# Fitting a minibinder to nucleoid-associated protein CLV29_2856

A phenylalanine flanked by glycines is the most distinctive residue of the binding site on CLV29_2856, a nucleoid-associated protein from Actinomycetota. The rest of the site is largely helical and rich in leucine, alanine and glutamine. All structures and binding effects described here come from computational prediction, not from experiment.

Target sequence: MFGDGADMQGLLAQAQAMQEQLAQAQEELANAEVSGTAGGGLVSVTLTGTGELTAVDIKPEAVDADDTESLSDLIIAAYRDAQAKTQQLAEEKLGPVAGGFGGGDSPLGGGGFPGLPG

Starting minibinder, 66 residues: SFSIRKFKRDALRAIDRLMREFGFDDDTRRKIERAVREGFRRTNNFQALIEIIQEALREIIELAAS

Structure prediction before any mutation:
């Protein structure tokens, strides 16, 4: 696929490989879920690895019709906990992808395409 | 270590290297790079960042095949 000389098909394969790495990372993030909690578990919020809210679980003990502000605060706190965990997960999943990019201007080389250190 | 800033920088460098390998002229490379930088300035959401990179790669592949 990578050929000697001007190999257009080899260069296209490189570009397509990068697309496949990104698509795989995106799928892994979208399929991952993390939950945050608040109030000792009274409220739980679930986010995908891409930050999409997929669930809010509220125990009946968290509900007081005369004090809805406390429930709102618990939801926000659970969301913040979930958000911190989601950010950490995204960094773990995208770290290897970024290394595969081979940010060609690194002083030591490396790259998203296989290559020699600089 | 990983950071969103490093991810954006590495992606831009990889895109530019690829365009140079395809032999794109300076005007074409600047156009695509500007679009990516503009998109990157509007978000730090990784899904959106990946979509911006995928769009640039799609355009590069189409131009190279034309």
């Amino acid at each position: 696929m990578f050929g000697d000389g001007a190999d257009m098909q080899g260069l296209l394969a490189q570009a397509q490989a990068m697309q496949e790495q990104l698509a795989q990372a995106q799928e892994e993030l979208a399929n991952a879920e993390v939950s945050g909690t608040a109030g000792g578990g009274l409220v739980s919020v679930t986010l995908t690895g891409t930050g999409e809210l997929t669930a809010v679980d509220i125990k009946p003990e968290a509900v007081d019709a005369d004090d809805t502000e406390s429930l709102s605060d618990l939801i926000i706190a659970a969301y913040r906990d979930a958000q911190a965990k989601t950010q950490q997960l995204a960094e773990e999943k995208l770290g290897p992808v970024a290394g595969g990019f081979g940010g060609g201007d690194s002083p030591l080389g490396g790259g998203g395409f296989p290559g020699l250190p600089g | 270590s990983f950071s969103i800033r490093k991810f954006k920088r590495d992606a831009l460098r990889a895109i530019d290297r690829l365009m140079r390998e395809f032999g794109f002229d300076d005007d074409t490379r600047r156009k695509i790079e500007r679009a990516v930088r503009e998109g990157f300035r509007r978000t730090n959401n990784f899904q959106a960042l990946i979509e911006i990179i995928q769009e640039a790669l799609r355009e590069i592949i189409e131009l190279a095949a034309s």

The binder meets the target with its first and third helices. Helix 1 runs from target L94 past F101 to M8, L11 and L12, while helix 3 lies along target A15, Q19, L22 and Q26. Each new design is built from, and compared with, the best one so far, called the working design.

## 1. I50S and I61F

Under I50S and I61F, predicted affinity for the target goes down sharply. Both sit in binder helix 3, where I50 rests against target L22, Q26 and L94, and I61 against L12 and A15. The variant cannot be placed reliably on the target, so its contacts are unknown. Serine removes nonpolar surface and phenylalanine adds bulk, and either could be responsible. Neither is kept.

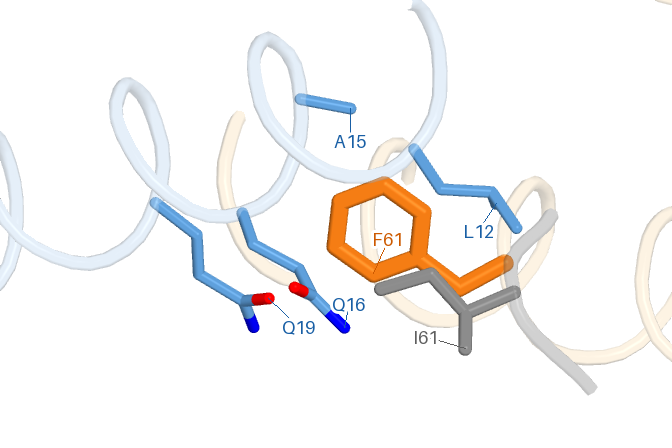
Binder I61F near target L12, A15, Q16 and Q19, with the old side chain in gray, the new one in orange and target residues in blue. Only one of the repeated predictions is pictured each time, with dashes for its possible hydrogen bonds; the text goes by what most predictions agree on, which may be fewer bonds.

## 2. I50L and L57E

When it comes to I50L and L57E, modelled binding gets much worse. Again no trustworthy complex emerges. Leucine preserves the size of binder I50 but changes its branching, while glutamate puts a charge where binder L57 lay against target M18 and Q19. Burying that charge is a plausible cost, though the pairing leaves the cause open. The starting sequence stays.

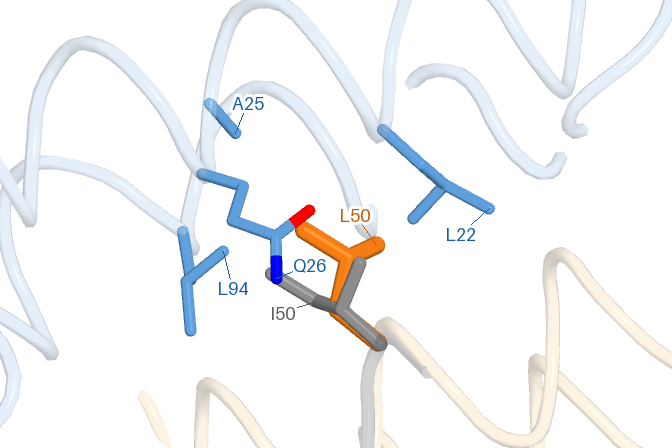
Binder I50L, overlaid on the earlier design's pose, with target L22, A25, Q26 and L94.

## 3. F22L and Q47N

F22L with Q47N has no clear effect on predicted binding. At the end of helix 1, binder F22 covers target M8, L11 and L12; leucine gives up L12, while binder L18 picks up L11. In helix 3, N47 still touches target Q26 and T50, but its hydrogen bond goes to Q26 instead of T50. These look like even trades, and neither is adopted.

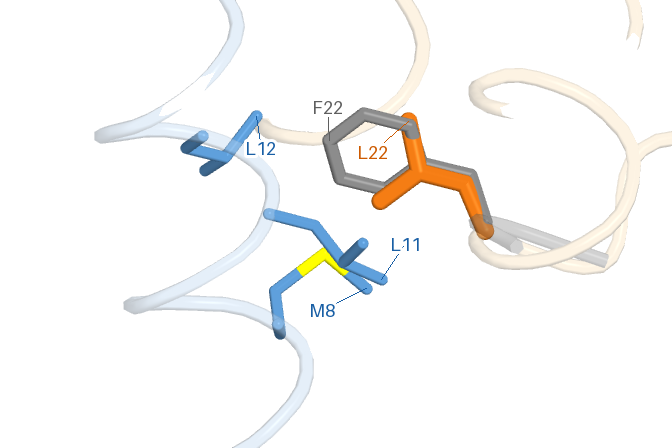
Binder F22L beside target M8, L11 and L12.

## 4. R13E and E21D

Under R13E and E21D, computed affinity holds steady. Binder position 13, in helix 1, has no persistent target contact with either charge. At binder position 21, the shorter aspartate touches target L11 just as glutamate does. The interface is much the same, and the working design is unchanged.

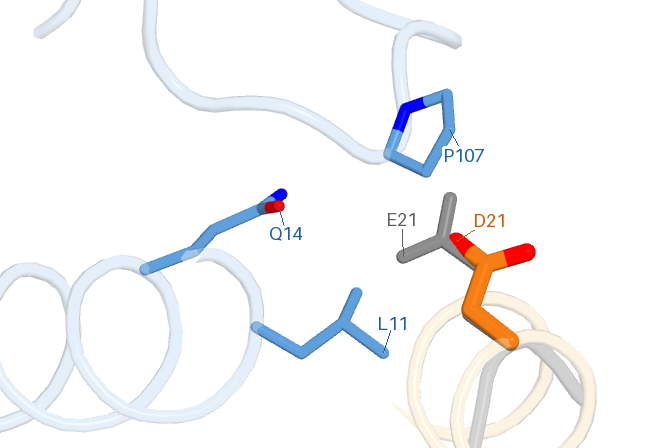
Binder E21D with target L11, Q14 and P107.

## 5. S3F

Now, when it comes to S3F, predicted binding gets better. Binder S3, near the start of helix 1, makes no lasting contact, whereas phenylalanine lies against target E91, L94 and G95. Glycine leaves room for a ring, and leucine and the stem of glutamate offer nonpolar surface, which probably explains the gain. Elsewhere, binder L18 reaches target Q14 and binder I61 leaves target L12. S3F enters the working design.

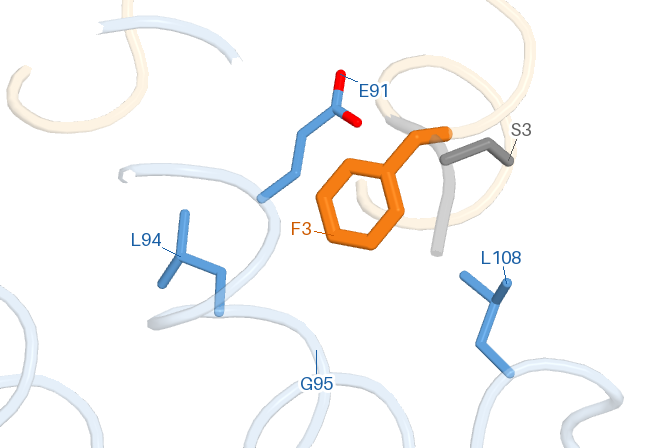
Binder S3F with target E91, L94, G95 and L108.

## 6. I50F and I61T

I50F with I61T weakens modelled binding. Binder F50 keeps target L22, Q26 and L94 and extends to L29, while binder T61 trades target A15 and Q19 for L12. Helix 1 also loosens: F3 loses target G95, F7 loses A98 and A14 loses M18. The larger ring may lever the binder away, or threonine may cover too little. Both are dropped.

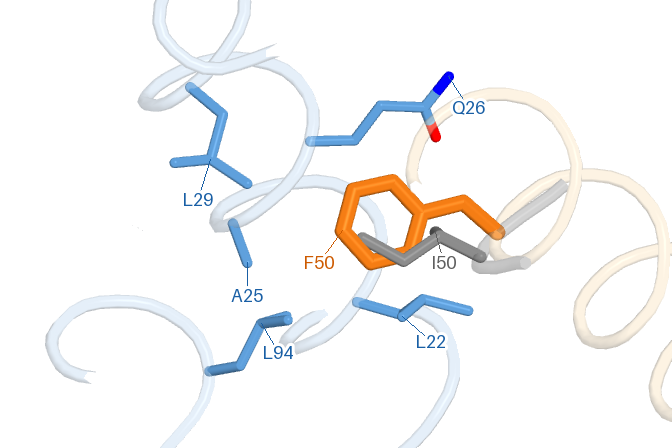
Binder I50F among target L22, A25, Q26, L29 and L94.

## 7. I61K

Under I61K, predicted affinity stays about level. Binder I61 touches target A15 and Q19; lysine lays its carbon chain on L12 and A15 and hydrogen-bonds to Q16 and Q19. Binder Q54 also adds hydrogen bonding to target Q19, but binder A14 and L18 lose target M18 and Q14, respectively. Exposed hydrogen bonds compete with water, which may limit their value. Isoleucine stays.

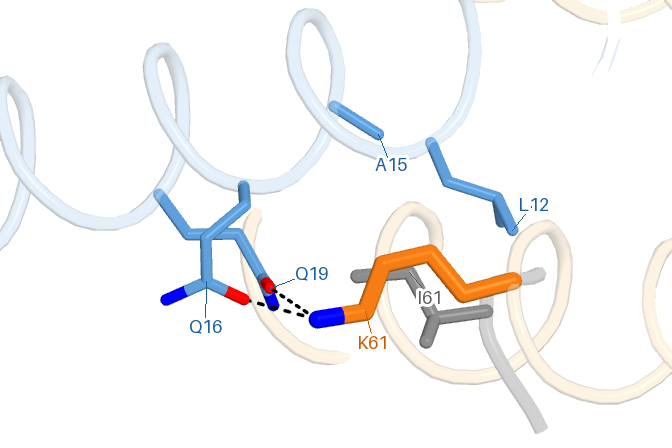
Binder I61K with target L12, A15, Q16 and Q19.

## 8. R17W and L18V

With R17W and L18V, computed binding gets far worse. In helix 1, R17 only grazes target F101, G102 and G103, and tryptophan settles against G102. Binder L18 covers target Q14 and A15, but valine merely brushes M18. Binder F3 and A14 also lose target G95 and M18, respectively. Valine is shorter and less suited to helices than leucine, so it is a reasonable suspect, but tryptophan cannot be cleared. The pair is discarded.

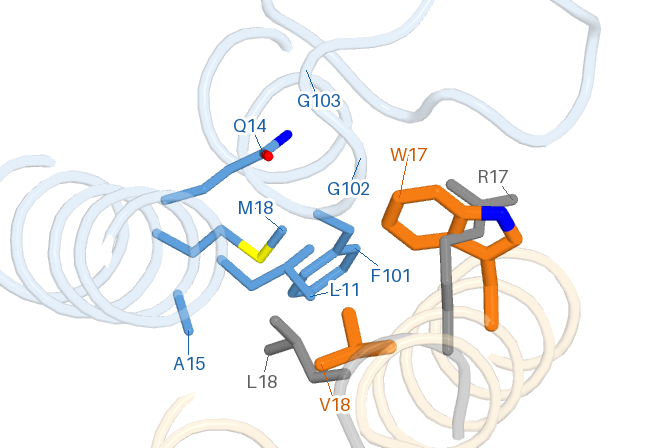
Binder R17W and L18V with target L11, Q14, A15, M18, F101, G102 and G103.

## 9. D26R

D26R has essentially no effect on predicted binding. This position is in binder helix 2, and neither aspartate nor arginine stays in touch with the target. A charge reversal away from the interface apparently matters little, and it is not retained.

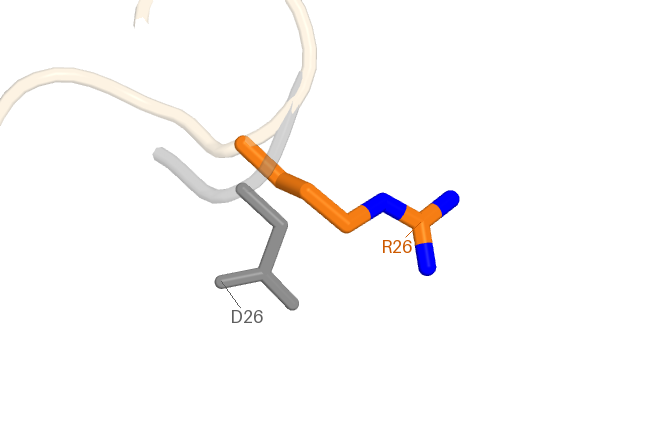
Binder D26R, with no target residue near enough to draw.

## 10. A14G and E21K

Under A14G and E21K, modelled affinity hardly moves. Binder A14 touches target M18 and F101, whereas glycine has only a glancing contact with F101. Binder K21 keeps target L11. Other contacts fade too, including that of binder D10 with target F101, so the contacts do not readily explain the level result. The working design stands.

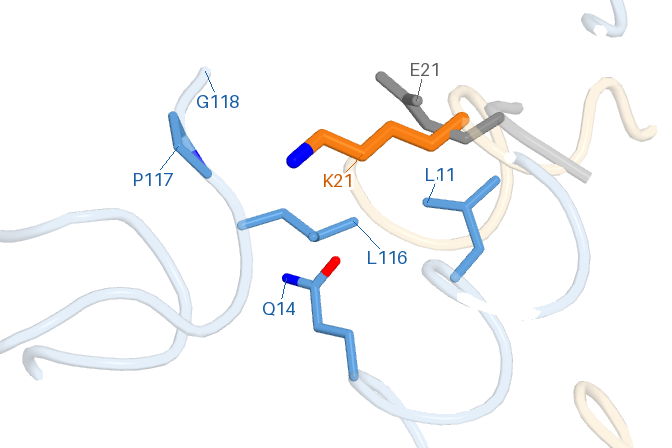
Binder E21K with target L11, Q14, L116, P117 and G118.

## 11. D10E and E21K

When it comes to D10E and E21K, predicted binding stays where it was. Binder position 10 exchanges target F101 for F113, which binder F3 and K6 also reach, and binder K21 again touches target L11. F113 lies in a glycine-rich, probably mobile tail, so contacts there may be worth little. Neither substitution is carried forward.

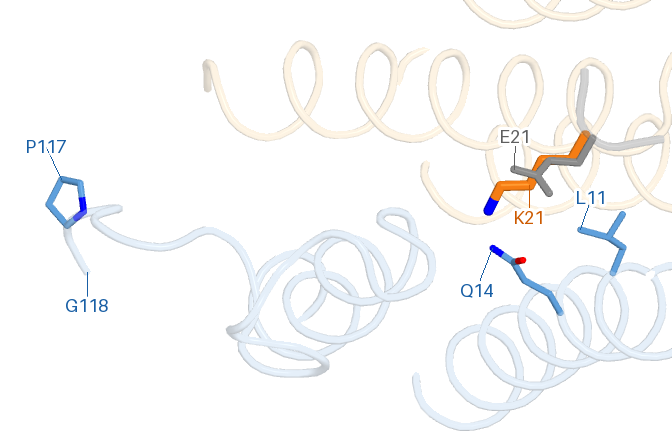
Binder E21K near target L11, Q14, P117 and G118.

## 12. F22L and Q47N

F22L with Q47N, now in the presence of S3F, leaves computed binding about the same. Binder L22 again gives up target L12, and binder L18 shifts from target Q14 to L11. Binder Q47 here touches only target T50, and asparagine adds a hydrogen bond to Q26, while binder I61 loses target Q19. Gains and losses seem to balance, so the pair is left out.

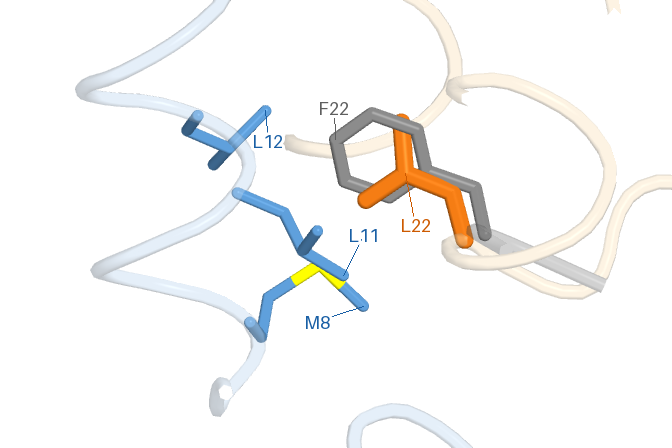
Binder F22L against target M8, L11 and L12.

## 13. A14F and E21R

Under A14F and E21R, predicted affinity goes up. Binder F14 keeps the contacts of alanine with target M18 and F101 and adds Q14, while binder R21 touches target L11 as glutamate did. Binder F7 gains target V97, although binder Q54 loses target Q19.

A ring beside methionine and phenylalanine can bury much more nonpolar surface than a methyl group, which might also be why removing that methyl cost little. A14F is thus the likelier contributor, but neither substitution is tested alone. Both join the working design.

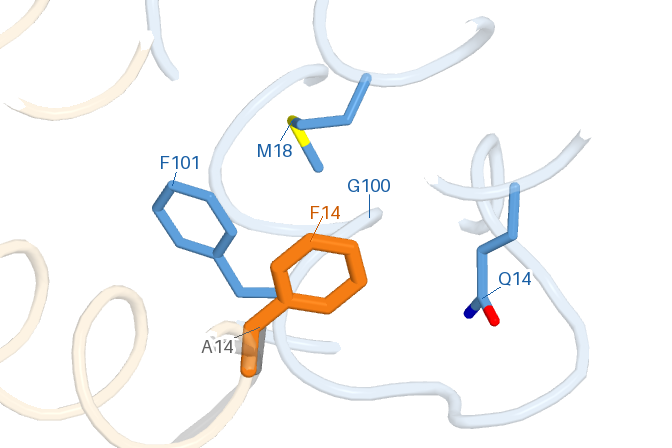
Binder A14F with target Q14, M18, G100 and F101.

## 14. F22L and I61K

For F22L and I61K, modelled binding remains much as it was. Binder L22 retains only target L11, losing M8 and L12. Binder K61 touches target L12 and A15 and turns the contacts of isoleucine with Q16 and Q19 into hydrogen bonds. Binder Q54 bonds to target Q19 again, but binder F7 leaves target V97. The added polar contacts bring no evident net gain, and neither substitution is kept.

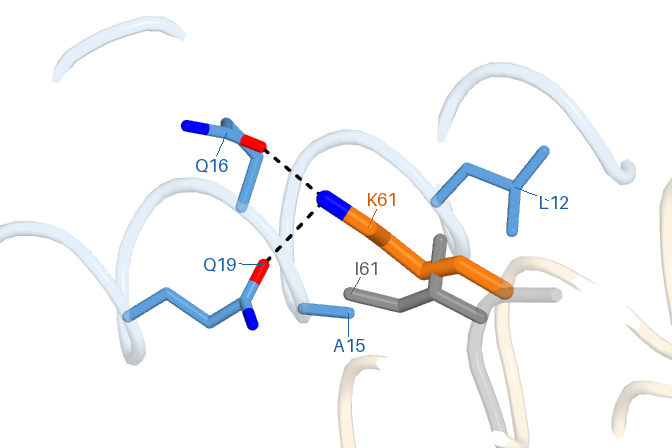
Binder I61K beside target L12, A15, Q16 and Q19.

## 15. D10K and F22L

D10K with F22L makes no real difference to predicted binding. Binder K10 keeps target F101 and also reaches F113 in the tail. Binder L22 loses target L12, while binder L18 gains target L11, perhaps compensating for the smaller neighbour. The working design carries on without them.

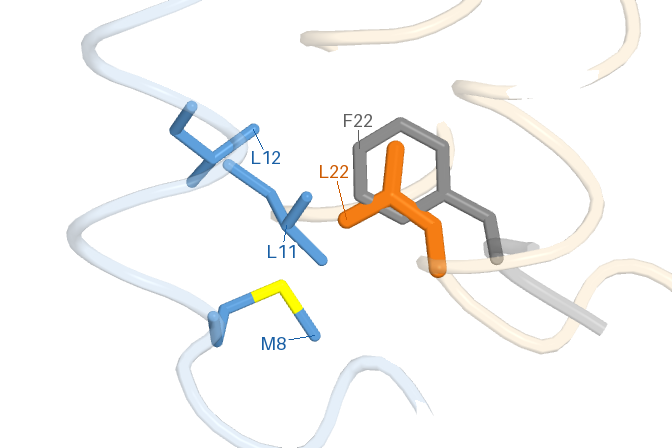
Binder F22L facing target M8, L11 and L12.

## 16. I50W and Q54F

Under I50W and Q54F, computed affinity falls steeply. Binder I50 sits against target L22, Q26 and L94, and Q54, one helical turn away, also touches target L22. The variant yields no dependable bound structure. Two large rings may overcrowd this stretch, though neither can be singled out. Both are rejected.

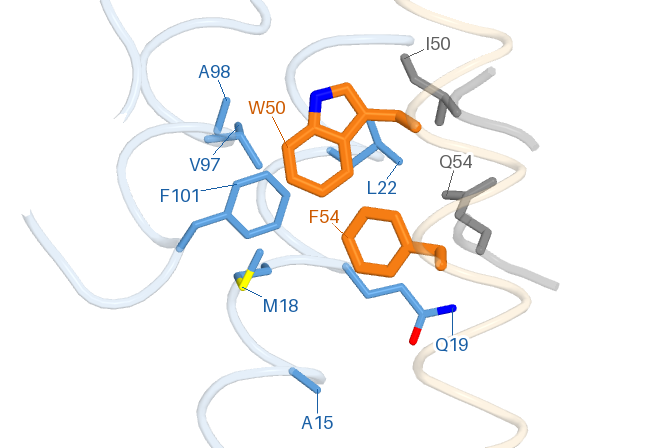
Binder I50W and Q54F with target A15, M18, Q19, L22, V97, A98 and F101.

## What this target wants from a binder

The best design overall carries S3F, A14F and E21R. It is predicted to bind better than the starting sequence, with a confidently modelled interface.

Final sequence: SFFIRKFKRDALRFIDRLMRRFGFDDDTRRKIERAVREGFRRTNNFQALIEIIQEALREIIELAAS

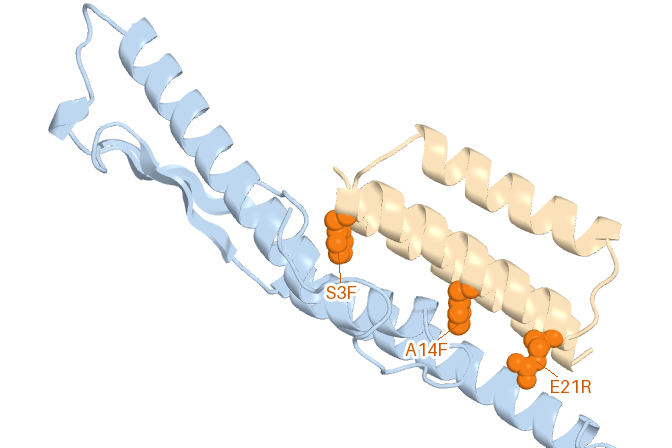
The whole final complex, with the target in pale blue, the binder in pale orange and the side chains that differ from the start as orange spheres.

The predictions favor aromatic side chains where helix 1 has room for them. Binder F3 against target E91 and L94 has the clearest support, followed by F14 against Q14, M18 and F101. Binder F7, D10 and A11 also surround target F101, and binder R17 hydrogen-bonds to its backbone.

In helix 3, the predictions favor keeping the original nonpolar face: binder F46 near target L94, I50 against L22, Q26 and L94, I53 against L22, and L57 against M18 and Q19. Every design that replaces binder I50 fares worse, although each also changes a second position. The combinations to avoid are those that alter I50 while enlarging binder position 54, charging 57, or placing phenylalanine or threonine at 61, along with R17W plus L18V in helix 1.

The edges appear more forgiving. In the designs tried, binder positions 10 and 21 accept either charge, 22 accepts leucine, 47 asparagine and 61 lysine. Extra hydrogen bonds to the target's glutamines and charge reversals off the interface bring no clear predicted benefit. The predictions instead favor covering more of the nonpolar surface around target M18, L94 and F101 while preserving the fit against target L22.